Target, a rubrerythrin family protein from Anoxybacillus: MYYYDPYATYYREQPKTGSIRKLANDLLNGMKGEATAIHFYTQLMQLAKTNEEKLYISHALKDEQAHLQQFVHLYISLFGAQPVYQAESKTFSSFAEGLKIAREDEFEAYEQYRNTYLSTHDQHIRDVFFRAMTDEIEHALRFSILALEQARS

Starting binder, a 63-residue minibinder: MSKPKFITATFSFRLRDKNGREKLFVMTLRVPKSDDDSDQALHQKAMDIFLDAYDDFEEELQQ

The predicted pose of the binder on its target:
């Protein structure tokens, strides 16, 4: 009969939470994603027609700008260097397509930031990613509402 | 075109030794840029080099 320590097996099989390498990469990827979203939502805003569309897109845009600033500040405070990241260029052919892309990107960002939130024990880092991830799921819901309204018109 | 490009990056990270004293690890890197390297890729490469050196420093600090 063989005995094993389930907690030891659990720790050995699980990636080490709070790895500084993972955090550095998550921050750089987050900054790229936020810069991409800022650029994308600025373009999407130019096609918005109703007050609700403008309000929801501007709310998301404001939040993404805040997330980017918080990620940059956190990176500098941790690593002593200005981060280097570049927004990805994304195109769309209609407002409806733009809303679909935005919704899917927000769901993906939510999951990515949740993973970072769960991978660190530092309370300040957790607070930054908690705000970011909860904002992203809120944005996904708002874009979903706009997408449904586009389908009804 | 006559000179190879480099990026210069200085990274730091604060950690505590086994006695609880705060230490600051600082490293300045010059990383050559190939014609196909984006600035983002070069920054990532520099960060990876720093983190490799940081691992050695952290191990030494725990001696």

All structures and binding outcomes here are computed predictions, not measurements.

## Trial 1: M47→L

M47, in the binder's helix, packs against target A24, Y75 and F79. Set against the starting sequence, the variant is predicted to bind far better, and it becomes the parent sequence. L47 keeps only A24, while binder L51 gains target I20. The shorter, less flexible leucine may let the helix settle more snugly on this hydrophobic patch.

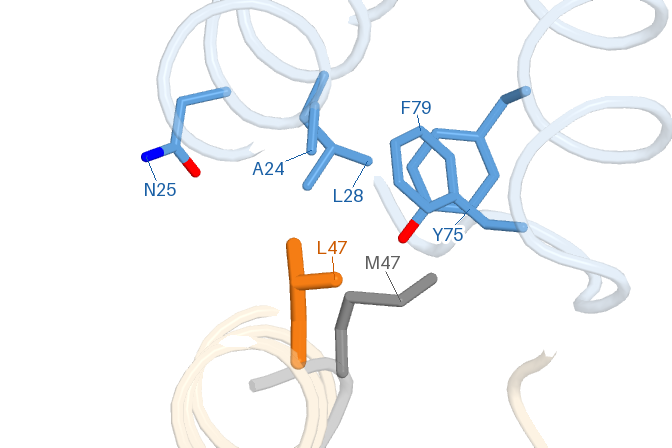
M47→L beside target A24, N25, L28, Y75 and F79, with the old side chain gray, the new one orange and target residues blue. Dashes in these pictures mark polar contacts in a single prediction; some don't hold up in repeat predictions, and the text doesn't count them.

## Trial 2: F13→T + K23→Y + E60→R

F13, on the binder's first strand, rests on target I20, L78 and F79; K23 (second strand) and E60 (helix) have no stable target contacts. The modeled complex suggests essentially unchanged binding, so the parent sequence stays. T13 hydrogen-bonds to the backbone of target L78, perhaps offsetting the lost ring packing. Y23 and R60 make no lasting contact, and binder L51 loses target I20.

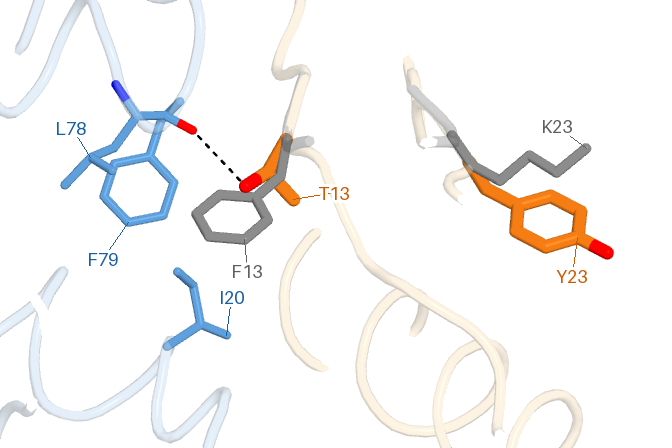
F13→T + K23→Y, with target I20, L78 and F79.

## Trial 3: D48→T + D52→E

Both aspartates sit on the binder's helix and form salt bridges with target R21. Predicted binding strength is far lower than for the parent sequence, and the pair is dropped. The variant has no reliable placement on the target. Removing one charge and extending the other's reach probably disrupts the hold on the arginine, though their effects cannot be separated.

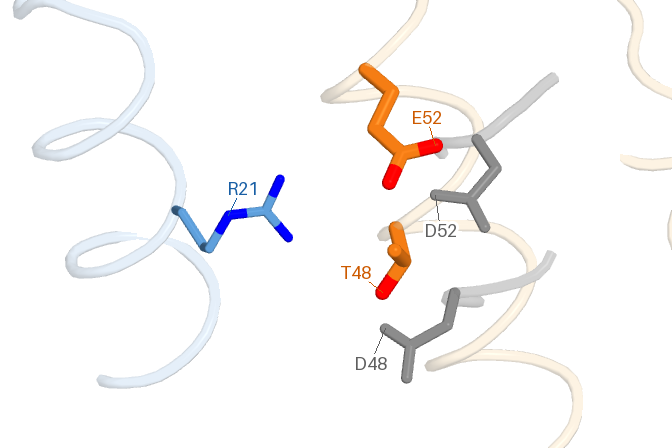
D48→T + D52→E, with target R21.

## Trial 4: Q40→A

Q40, early in the binder's helix, lies against target Y85 and hydrogen-bonds to the backbone of target Q86. Next to the parent sequence, the variant is expected to bind about equally well, and it is not adopted. A40 packs on target V84 and Y85, suggesting that a small nonpolar contact can replace the hydrogen bond.

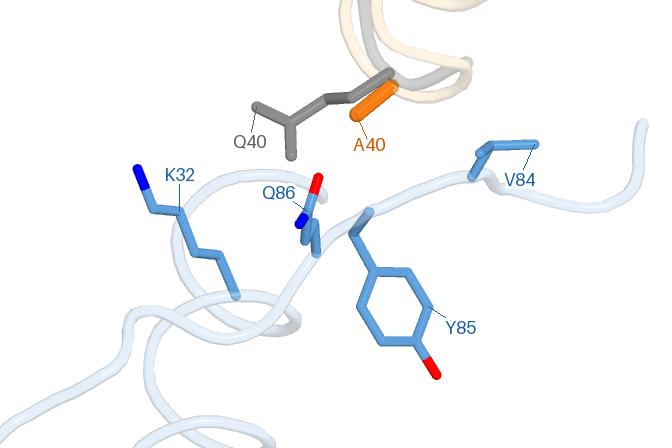
Q40→A, with target K32, V84, Y85 and Q86.

## Trial 5: L51→D

Binder L51 lies on target I20 and R21. Compared with the parent sequence, the variant's computed binding is far inferior, and the change is discarded. No dependable pose emerges. An acid might seem to suit the arginine, but this position probably needs nonpolar bulk against the isoleucine and the arginine's hydrocarbon stem.

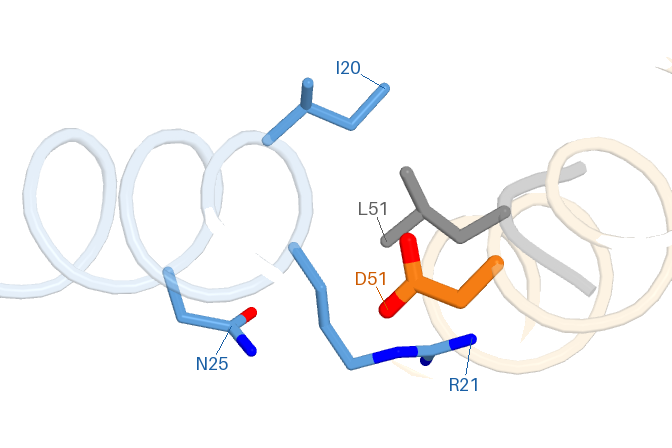
L51→D laid onto the earlier design's pose, with target I20, R21 and N25.

## Trial 6: D39→E

D39, on the binder's helix, only grazes target V84. The model suggests that binding is much the same, so the parent sequence is retained. The pose moves, but E39 still just brushes the valine, and the extra length seems to add little at this edge.

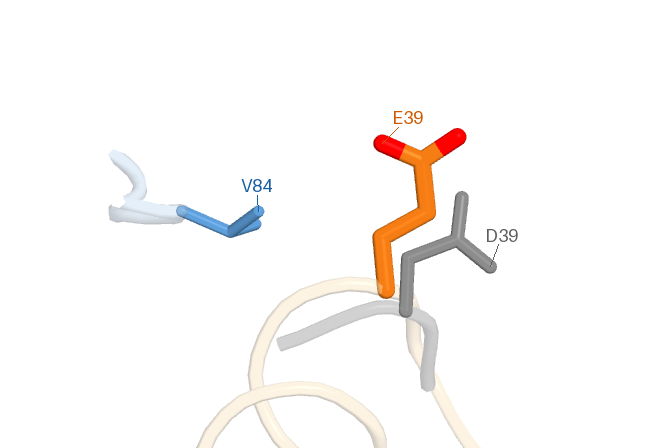
D39→E near target V84, with the old binder laid onto the new pose.

## Trial 7: T10→D + H43→Y + Y54→V

T10, on the binder's first strand, skims target F79, G80 and A81. On the helix, H43 nestles among target L28, Y75, P83 and V84, hydrogen-bonding to Y75, and Y54 covers target I20. Predicted binding falls far below that of the parent sequence, and the set is dropped.

The binder shifts: Y43 keeps only target V84, V54 hardly reaches I20, and D10 remains peripheral. Binder L47 and L51 also lose target A24 and I20, respectively. Tyrosine may be too large for the histidine's niche and valine too short at 54, but neither is tested alone.

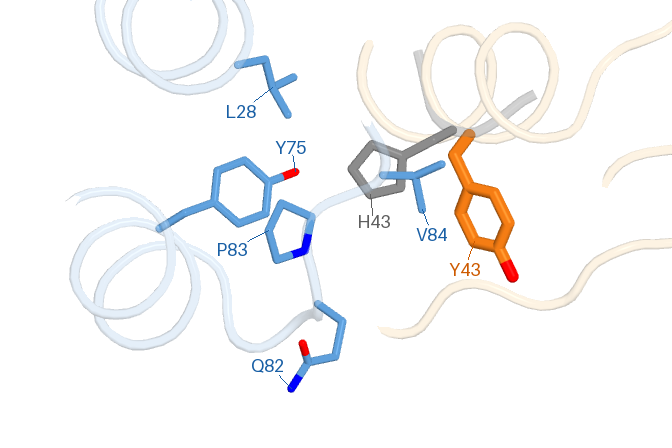
H43→Y, with target L28, Y75, Q82, P83 and V84.

## Trial 8: D39→V + D52→E

Binder D39 brushes target V84, and D52 pairs with target R21. Next to the parent sequence, the variant is predicted to bind far worse, and it is set aside. V39 packs on the valine, but E52 loses the salt bridge. Binder Q40 also releases target Y85 and Q86, and L51 releases I20. D52→E is shared with trial 3, hinting that the acid's length matters, although V39 could contribute.

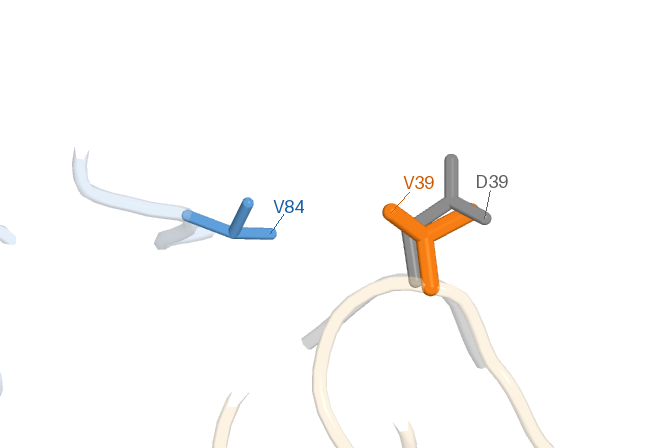
D39→V, with target V84.

## Trial 9: F11→L + Y54→N + E58→K

F11, on the binder's first strand, packs against target A81; helical Y54 rests on target I20, and E58 grazes target K16. The variant's computed binding is far inferior to that of the parent sequence, which stays. The complex cannot be modeled with confidence. Losing both aromatic rings and placing a positive charge near a lysine could each play a part.

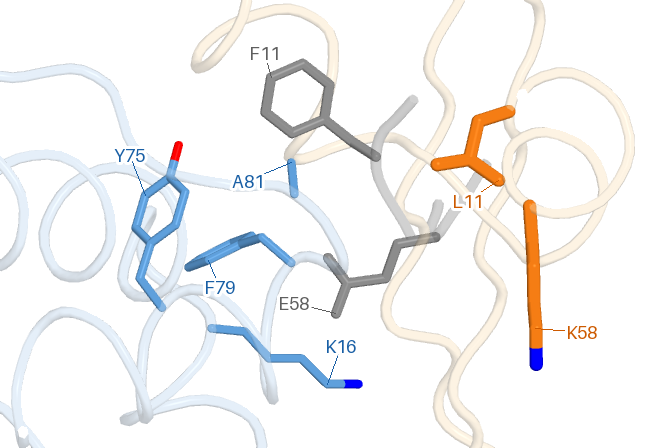
F11→L + E58→K laid onto the earlier design's pose, with target K16, Y75, F79 and A81.

## Trial 10: F11→L

Binder F11, the ring against target A81, now changes alone. The modeling suggests that this greatly loosens binding, and the parent sequence is kept. The placement is again uncertain, and this change could by itself account for trial 9. Leucine may lack the broad, flat surface needed to meet the target or support the binder's fold.

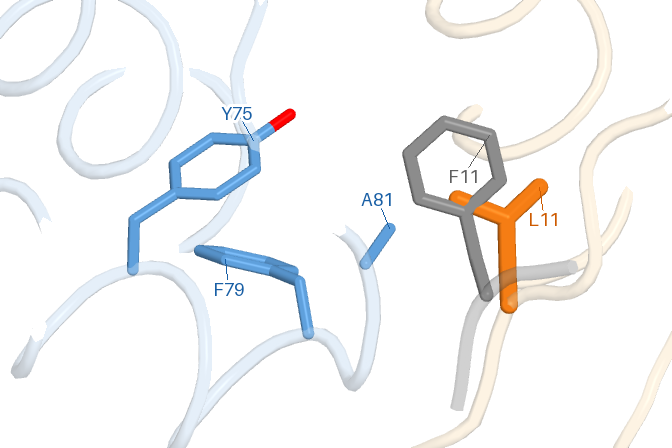
F11→L laid onto the earlier design's pose, with target Y75, F79 and A81.

## Trial 11: L51→I

Binder L51 spans target I20 and R21. Predicted binding strength is far lower than for the parent sequence, so leucine stays. In a shifted pose, I51 touches R21 but not I20, and binder D55 loses its salt bridge to target R21. Hydrophobicity alone seems insufficient: branching next to the backbone probably gives the wrong shape.

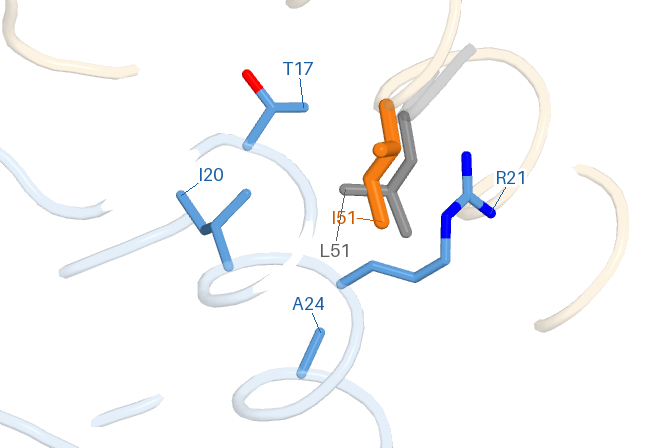
L51→I, with target T17, I20, R21 and A24.

## Trial 12: F13→M

Binder F13 contacts target I20, L78 and F79. Beside the parent sequence, the variant is expected to bind about as well, and it is not carried forward. M13 retains I20 and F79, while the pose moves and binder L51 and Y54 come off target I20. As in trial 2, position 13 appears not to need an aromatic ring.

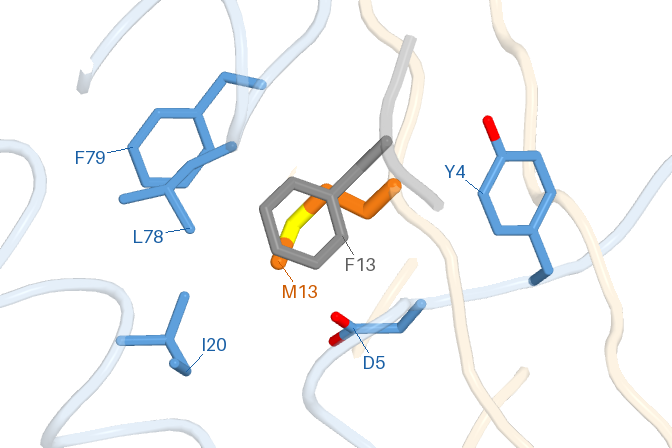
F13→M, with target Y4, D5, I20, L78 and F79.

## Trial 13: Q62→N

Q62, at the end of the binder's helix, lightly touches target K16. Predicted binding is practically indistinguishable from that of the parent sequence, which remains in place. N62 has no persistent target contact, so the original touch probably contributes little.

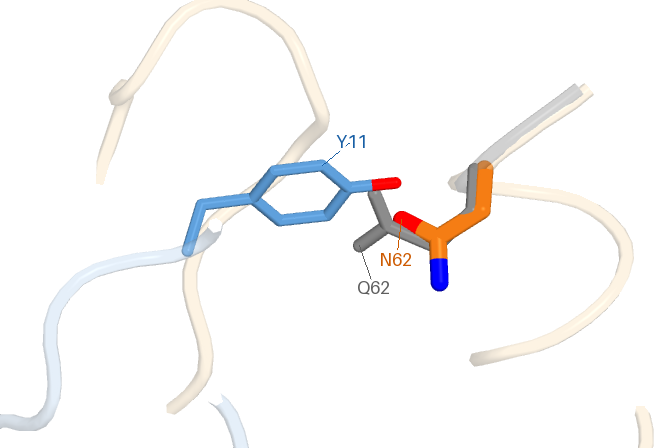
Q62→N with target Y11, the old binder laid onto the new pose.

## Trial 14: K23→Y + M27→R + Q40→A

K23 and M27, on the binder's second strand, have no stable target contacts; Q40 touches target Y85 and the backbone of Q86. The modeled complex suggests tighter binding, and this variant becomes the parent sequence. A40 keeps target Y85, while Y23 and R27 make no consistent contact. The contacts do not explain the gain, and Q40→A alone is neutral in trial 4.

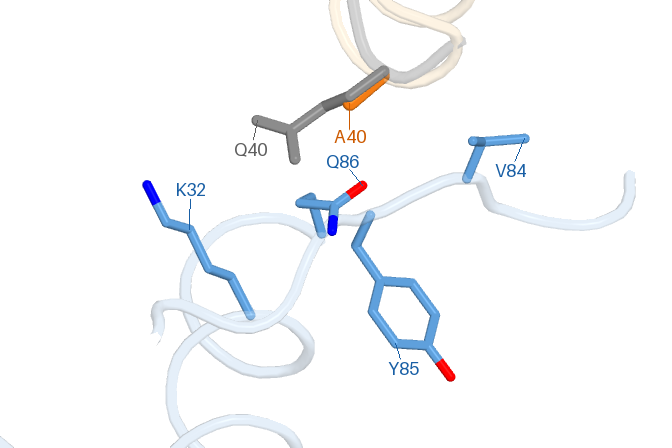
Q40→A, with target K32, V84, Y85 and Q86.

## Trial 15: D39→Q + L47→I + L51→M

Along the binder's helix, D39 grazes target V84, L47 sits on target A24, and L51 on target R21. Computed binding strength is far lower than for the parent sequence, and the changes are discarded. The binder moves, I47 trades target A24 for F79, M51 touches I20 and R21, and Q39 remains marginal. Binder D55 loses its salt bridge to target R21. Reshaping both leucines may displace the helix, though no single change can be blamed.

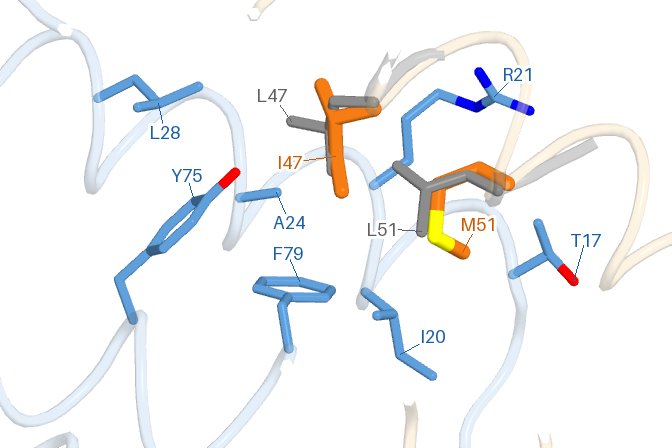
L47→I + L51→M with target T17, I20, R21, A24, L28, Y75 and F79, the old binder laid onto the new pose.

## Trial 16: F13→H + E22→P

Binder F13 packs on target I20, L78 and F79, while E22, on the second strand, has no regular target contact. Next to the parent sequence, the variant is predicted to bind better, and it takes over as the parent sequence.

In a shifted pose, H13 keeps target I20 and hydrogen-bonds to the L78 backbone. P22 packs on target D5 and A8 and makes a backbone hydrogen bond with D5. Binder Y23 gains target Y4, and binder L24 and V26 pair through their backbones with target Y3 and M1. Proline may stiffen the strand into a shape suited to the target's N-terminal segment, but neither change is isolated.

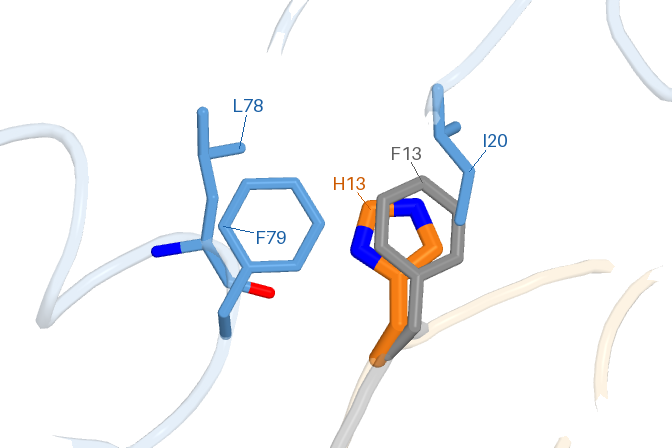
F13→H with target I20, L78 and F79, the old binder laid onto the new pose.

## Trial 17: L15→Q + P22→I + L47→A

L15, on the binder's first strand, skims target Q14; P22 holds target D5 and A8, and L47 sits on target A24. Set against the parent sequence, the variant's predicted binding is far inferior, and it is dropped. The pose changes, Q15 and I22 lack stable target contacts, and A47 only grazes target Y75. Binder Y23, L24 and V26 all release the target's N-terminal segment. Lost strand pairing and a gap under the helix probably both contribute.

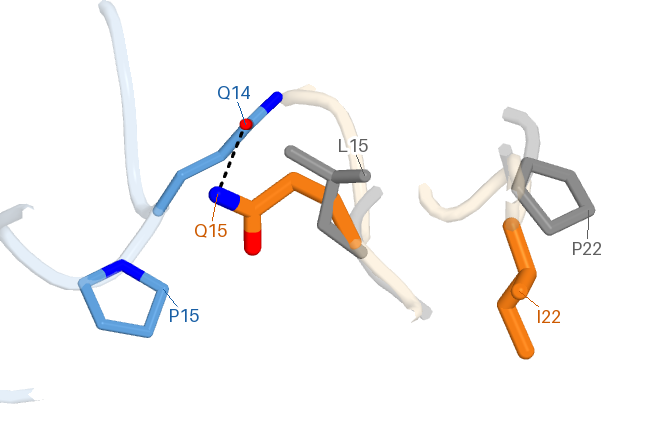
P22→I + L15→Q with target Q14 and P15, the old binder laid onto the new pose.

## Trial 18: R21→G + F25→H + F57→N

On the binder's second strand, R21 lies against target Y4 and F25 brushes target M1 and Y2; helical F57 packs on target Y2. The model suggests much looser binding, so the parent sequence stands. None of the replacements holds a target contact, and as the pose shifts, binder P22 loses its hydrogen bond to target D5 and its packing on A8, and Y23 loses Y4. Together, the large side chains probably support the tyrosine-rich segment or the binder's own fold.

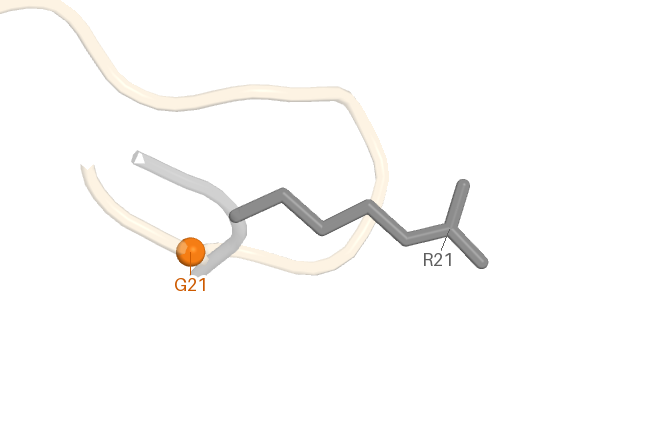
R21→G, with the old binder laid onto the new pose and no target residue close enough to draw.

## The final design

The best design comes from trial 16 and is predicted to bind far better than the start, with a confidently modeled interface. It carries F13→H + E22→P + K23→Y + M27→R + Q40→A + M47→L.

Final sequence: MSKPKFITATFSHRLRDKNGRPYLFVRTLRVPKSDDDSDAALHQKALDIFLDAYDDFEEELQQ

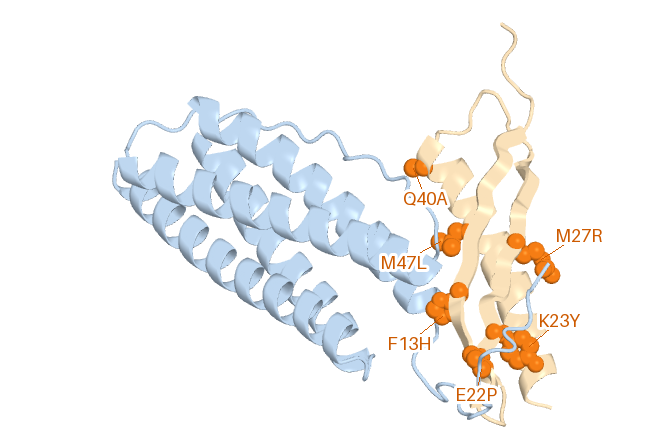
The whole final complex, with the target pale blue, the binder pale orange and side chains that differ from the start as orange spheres.

## What the target wants

On the binder's helix, the predictions favor leucine at 47, against target A24, and at 51, against target I20 and R21. Around them, they favor keeping D48, D52 and D55 paired with target R21, Q44 hydrogen-bonded to target N25, H43 beside target Y75, and Y54 on target I20.

On the first strand, the models favor phenylalanine at 11, with the S12 backbone bonded to target F79. Position 13 accepts varied side chains, with histidine in the best design. The favored second strand carries P22 and pairs with target M1, Y3 and D5. Binder R21 and Y23 lie against target Y4, R27 against target M1, and helical F57 against target Y2. Position 40 tolerates alanine, and conservative changes at 39 and 62 make little predicted difference.

The predictions argue most directly against leucine at 11 and against aspartate or isoleucine at 51. With less certainty, because these changes come in groups, they disfavor glutamate at 52, tyrosine at 43, isoleucine or alanine at 47, smaller residues at 54, and removing P22 or the large side chains beside the target's N-terminus.